The target was a pentapeptide repeat-containing protein from Mariprofundus.

Target sequence: MEDVTDNPLKKKICRLLQDGMVEEVNTLLAGRDVFSLAGANLRSANLQGLHANGIDFSNAYFRSANLKGLDMRSCTLEGASLHGAKIAGTYFPEELMPDEILLSVSHGTRLRYR

Starting minibinder sequence: GKKEYVAYIALKEKNGVRVIPYYGLQSPSDVKYLIKDNKNLDKETIKKLRKKIKDPEAKKVFDEYFGL

Here is the predicted structure of the unmutated complex.
Amino acid sequence: MEDVTDNPLKKKICRLLQDGMVEEVNTLLAGRDVFSLAGANLRSANLQGLHANGIDFSNAYFRSANLKGLDMRSCTLEGASLHGAKIAGTYFPEELMPDEILLSVSHGTRLRYR
Amino acid sequence: GKKEYVAYIALKEKNGVRVIPYYGLQSPSDVKYLIKDNKNLDKETIKKLRKKIKDPEAKKVFDEYFGL
Repeated sequence: MEDVTDNPLKKKICRLLQDGMVEEVNTLLAGRDVFSLAGANLRSANLQGLHANGIDFSNAYFRSANLKGLDMRSCTLEGASLHGAKIAGTYFPEELMPDEILLSVSHGTRLRYR
Repeated sequence: GKKEYVAYIALKEKNGVRVIPYYGLQSPSDVKYLIKDNKNLDKETIKKLRKKIKDPEAKKVFDEYFGL
């Protein structure tokens, strides 16, 4: 949200994901344990094939994004919204209740951890 | 072959919440698409899905695949 220009790698990664360049992101983030994309605008992005391990997606926007098959169990997703996202086969962190995930997909509510 | 899913089912597993595309479980075809699209389902998820199957022929296909 604020000071996005003070994190040039985050800005580059967000742009690559928005352009569907998932394999390049996988290469750039290889070997990192964690990486923050908090607040990222990923509306309509196709994220299939992303190695999402350790990515902080808190407060990210996934409206109509393609998350099919992603393993997001080690991601942070609190506050993210999934309105209309494709989540077939997606694997979510254990802190999210099943109904919270489905409500976010159908109504765009922000995900809450329990 | 493409079959359109009608809904998502979110199921709590040991270490996370898996989302399964739901094609209905009313026919053997529905079960075959579930099996095709969902790999490495854990034992508790398989049991939960089996309880949703009403059609005997669909249940037979399911049981044969999972060795039940």

All structures were computer models of the binder with its target, and all binding outcomes were predicted from them, not measured.

The mutant carrying V to L at position 17 lost predicted binding strength against the starting design, which remained the current lead. V17, on the binder's second strand, had paired its backbone with target F92 and rested against target P98 and I101. The leucine mutant could not be placed reliably, so its contacts were unknown. Leucine's longer reach may have fitted this spot poorly.

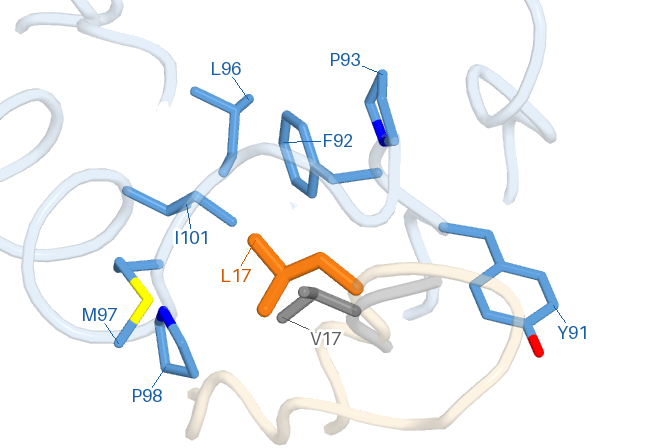
V to L at position 17, overlaid on the earlier pose, with the old side chain gray, the new one orange and target residues, including F92, P98 and I101, blue. Dashes in these pictures mark polar contacts in a single prediction; the text goes by what most predictions agree on, which may be fewer bonds.

With G to L at position 16, the mutant fell far short of the current lead in predicted binding. This second-strand glycine had only grazed target R73, Y91, F92, P93 and E94. Leucine left the binder's position uncertain, perhaps because there was little room for a side chain.

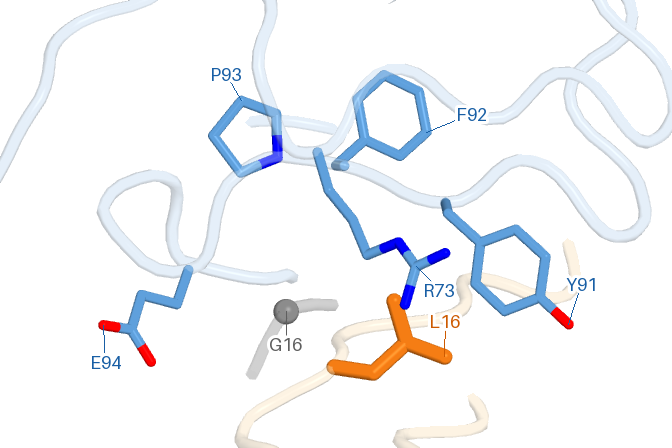
G to L at position 16, with target R73 and Y91 through E94.

Mutation of R to Q at position 18 diminished predicted binding. The binder's arginine, also on the second strand, had lain against target Y91. Glutamine offers an aromatic ring less surface and no positive charge, which might have mattered in this sequence, although no dependable complex emerged to show it.

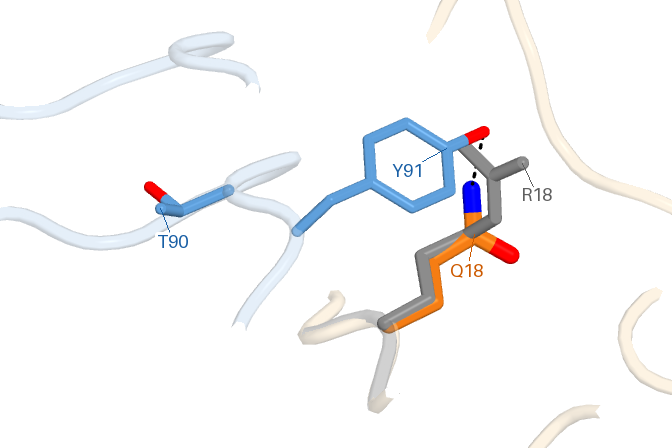
R to Q at position 18, beside target T90 and Y91.

The interaction made by the mutant with G to Y at position 16 was predicted to be much weaker than the current lead's. Glycine's light contact around target Y91 gave way to an unresolved binding mode. As with leucine, crowding was a plausible cause.

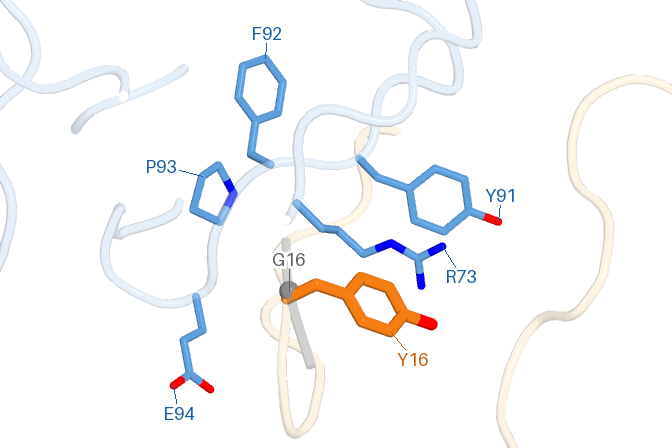
G to Y at position 16, with target R73 and Y91 through E94.

With V to T at position 17, the mutant was computed to underperform the current lead. Threonine has nearly valine's shape but would bring a hydroxyl toward nonpolar target P98 and I101, and the mutant found no clear placement. Together with the leucine result, this suggested that both shape and hydrophobicity mattered here.

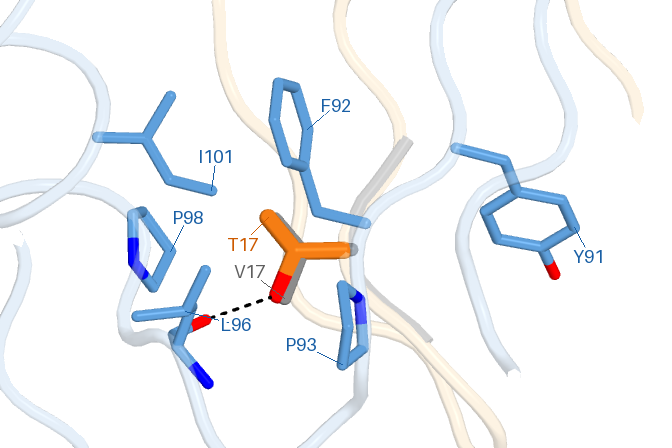
V to T at position 17, near target F92, P98 and I101.

Mutation of G to F at position 16 sharply diminished predicted binding. Where glycine had skimmed the target, phenylalanine yielded no trustworthy arrangement. Bulky side chains had now fared alike, with or without a ring or hydroxyl, pointing to limited space or a need for glycine's backbone freedom.

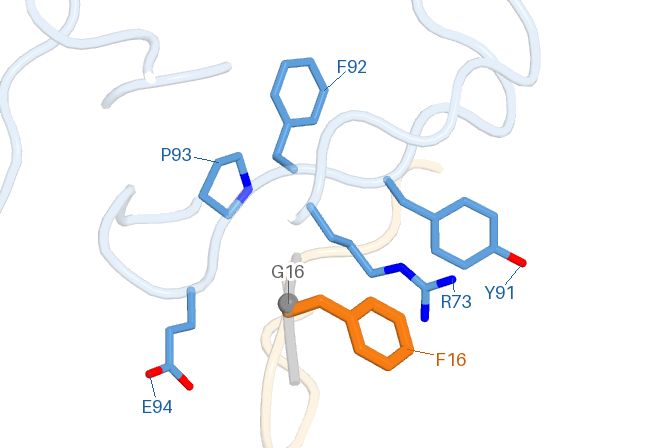
G to F at position 16, with target R73 and Y91 through E94.

The mutant carrying R to E at position 18 lost much of the current lead's predicted strength. Its placement was too uncertain to tell whether the contact with target Y91 survived. A carboxylate is generally a poorer partner than arginine for an aromatic face, which may have contributed.

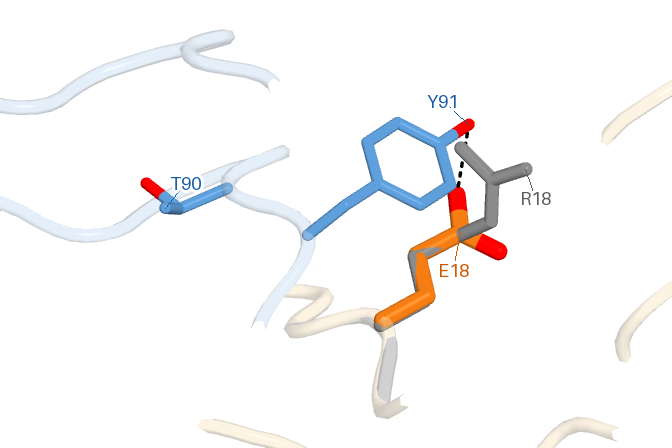
R to E at position 18, beside target T90 and Y91.

With P to A at position 21, the mutant outperformed the current lead in predicted binding and replaced it. Alanine kept proline's contact with target A88, while farther along the second strand, binder R18 gained packing against target G89 and a hydrogen bond to its backbone. Proline restricts backbone geometry, so its removal may have let the strand settle more closely against the target.

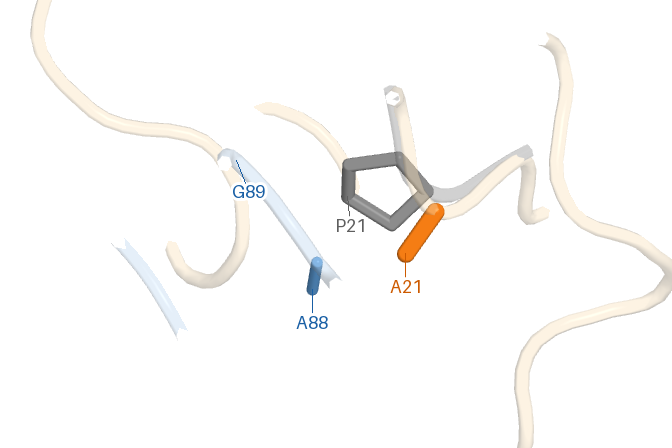
P to A at position 21, beside target A88 and G89.

Mutation of D to Y at position 37, made with A21 in place, greatly diminished predicted binding. D37, on the binder's first helix, had formed a salt bridge with target K68. Neutral, bulky tyrosine could not supply that charge pairing, a likely reason the complex became poorly defined.

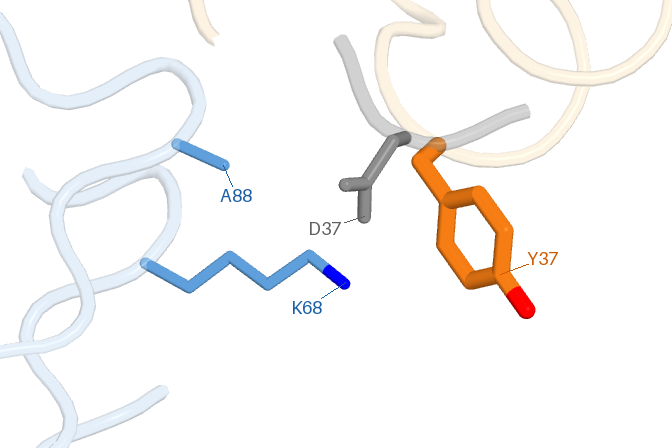
D to Y at position 37, overlaid on the earlier pose, with target K68 and A88.

The interaction made by the mutant with R to S at position 18 was predicted to be far weaker than the current lead's. Arginine had hydrogen-bonded to the backbone of target G89 and touched both that residue and target Y91. Serine was probably too short to do the same, and no reliable binding mode was found.

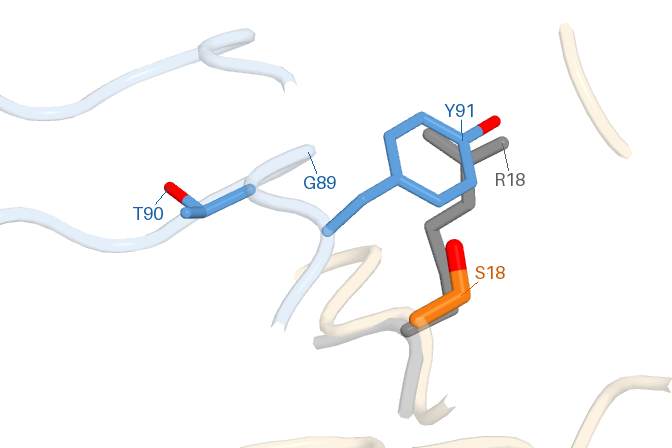
R to S at position 18, with target G89, T90 and Y91.

With R to Q at position 18, this time alongside A21, the mutant far outperformed the current lead in predicted binding, and both mutations were carried forward. Glutamine kept the hydrogen bond to the backbone of target G89 and the contact with target Y91, but no longer packed against G89. Binder D42 came to rest against Y91, while binder E13 lost its hydrogen bond to that residue. These shifts did not readily explain so large a gain. The same mutation had been unfavorable with P21, however, so its value depended on position 21, possibly because alanine let the shorter amide side chain reach the target backbone.

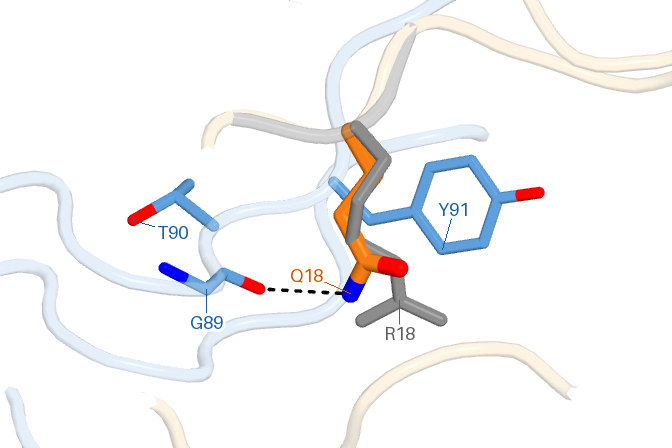
R to Q at position 18, with target G89, T90 and Y91.

Mutation of N to H at position 40 severely diminished predicted binding relative to the new lead. The asparagine, in a binder loop, had hydrogen-bonded to the backbone of target G69. Histidine left the docking in doubt; although it can also form hydrogen bonds, its ring may have presented them at an unsuitable distance or angle.

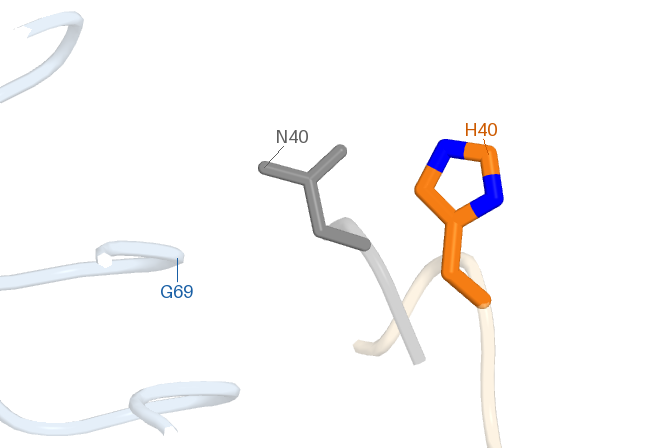
N to H at position 40, beside target G69.

The mutant carrying Y to L at position 8 lost a great deal of predicted strength against the current lead. Y8, on the binder's first strand, had covered target I87, A88 and V105 and hydrogen-bonded to the I87 backbone. Leucine, which lacks both ring and hydroxyl, gave no convincing complex, suggesting that hydrophobicity alone was insufficient.

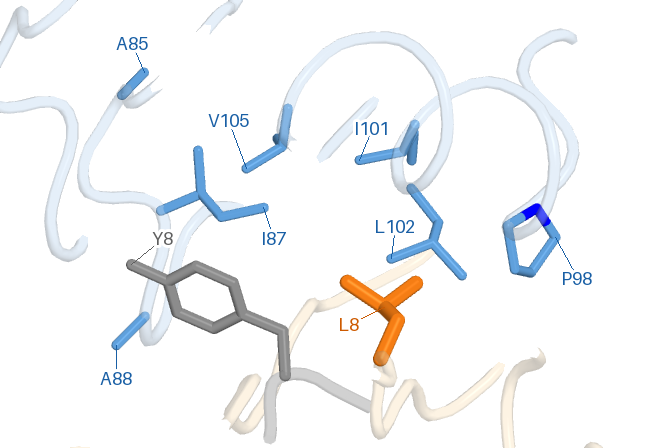
Y to L at position 8, near target I87, A88 and V105.

With D to P at position 37, the mutant was computed to underperform the current lead by a wide margin. Proline removed the charge that had paired with target K68, and the binder's orientation became uncertain. It may also have distorted the helix, but the lost salt bridge was the simplest explanation shared with tyrosine.

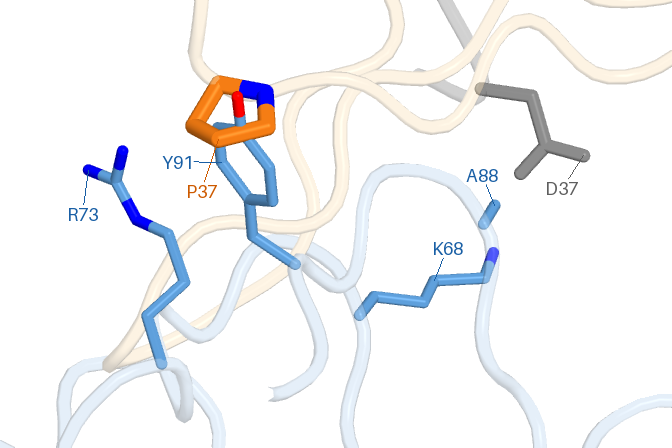
D to P at position 37, overlaid on the earlier pose, with target K68, R73, A88 and Y91.

Mutation of A to M at position 21 greatly diminished predicted binding. Alanine had sat against target A88, whereas the methionine mutant had no well-defined fit. Since alanine also surpassed proline, the site appeared to favor a small side chain on an unrestricted backbone.

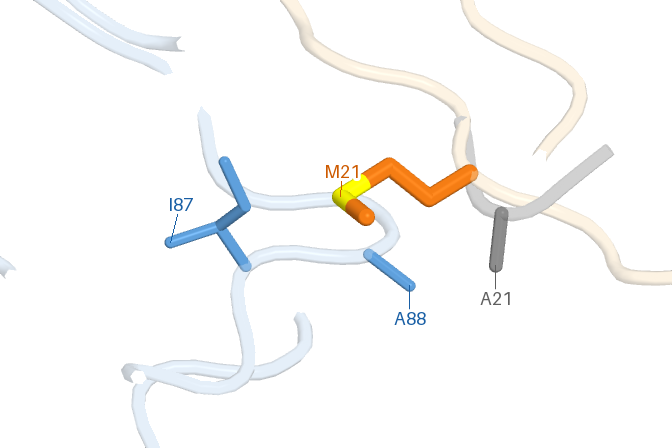
A to M at position 21, beside target I87 and A88.

The interaction made by the mutant with A to M at position 10 was predicted to be much weaker than the current lead's. The binder's first-strand alanine had nestled against target P98 and L102. Methionine is similarly nonpolar but probably overfilled the space, and its contacts could not be established.

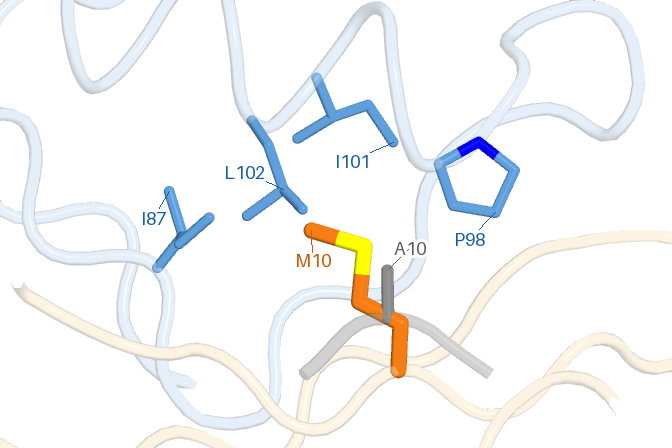
A to M at position 10, with target I87, P98, I101 and L102.

The best design overall combined P to A at position 21 with R to Q at position 18. Its interface was modeled with confidence, and it was predicted to bind far better than the starting design.

Final sequence: GKKEYVAYIALKEKNGVQVIAYYGLQSPSDVKYLIKDNKNLDKETIKKLRKKIKDPEAKKVFDEYFGL

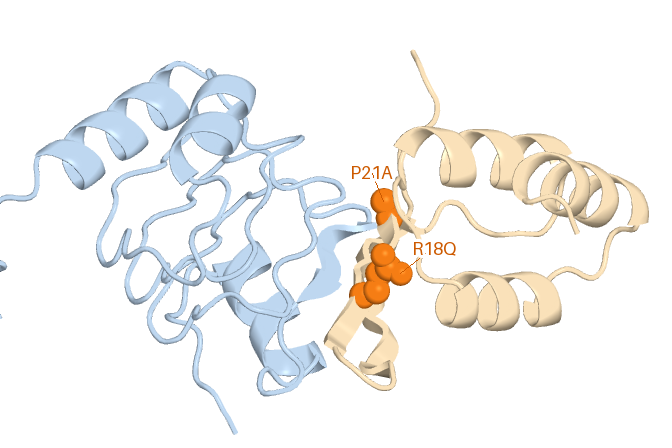
The final complex, with the target pale blue, the binder pale orange and the mutated side chains Q18 and A21 as orange spheres.

The predictions favored a binder whose second strand paired its backbone with target G89, T90 and F92 through V17 and V19. Compact nonpolar side chains suited the neighboring surface: binder V17 against target P98 and I101, V19 against target I87 and F92, A10 against target P98 and L102, and A21 against target A88. Binder position 8 preferred tyrosine, which combined broad packing with a hydrogen bond, and position 16 preferred glycine. The favored polar residues were binder D37 opposite target K68, N40 at the backbone of target G69 and, provided A21 was present, Q18 contacting target G89 and Y91.

The predictions argued against added bulk at binder positions 10, 16 and 21, proline at 21, leucine or threonine at 17, and a very short or acidic side chain at 18. They also disfavored leucine at 8, histidine at 40, and tyrosine or proline in place of the negative charge at 37.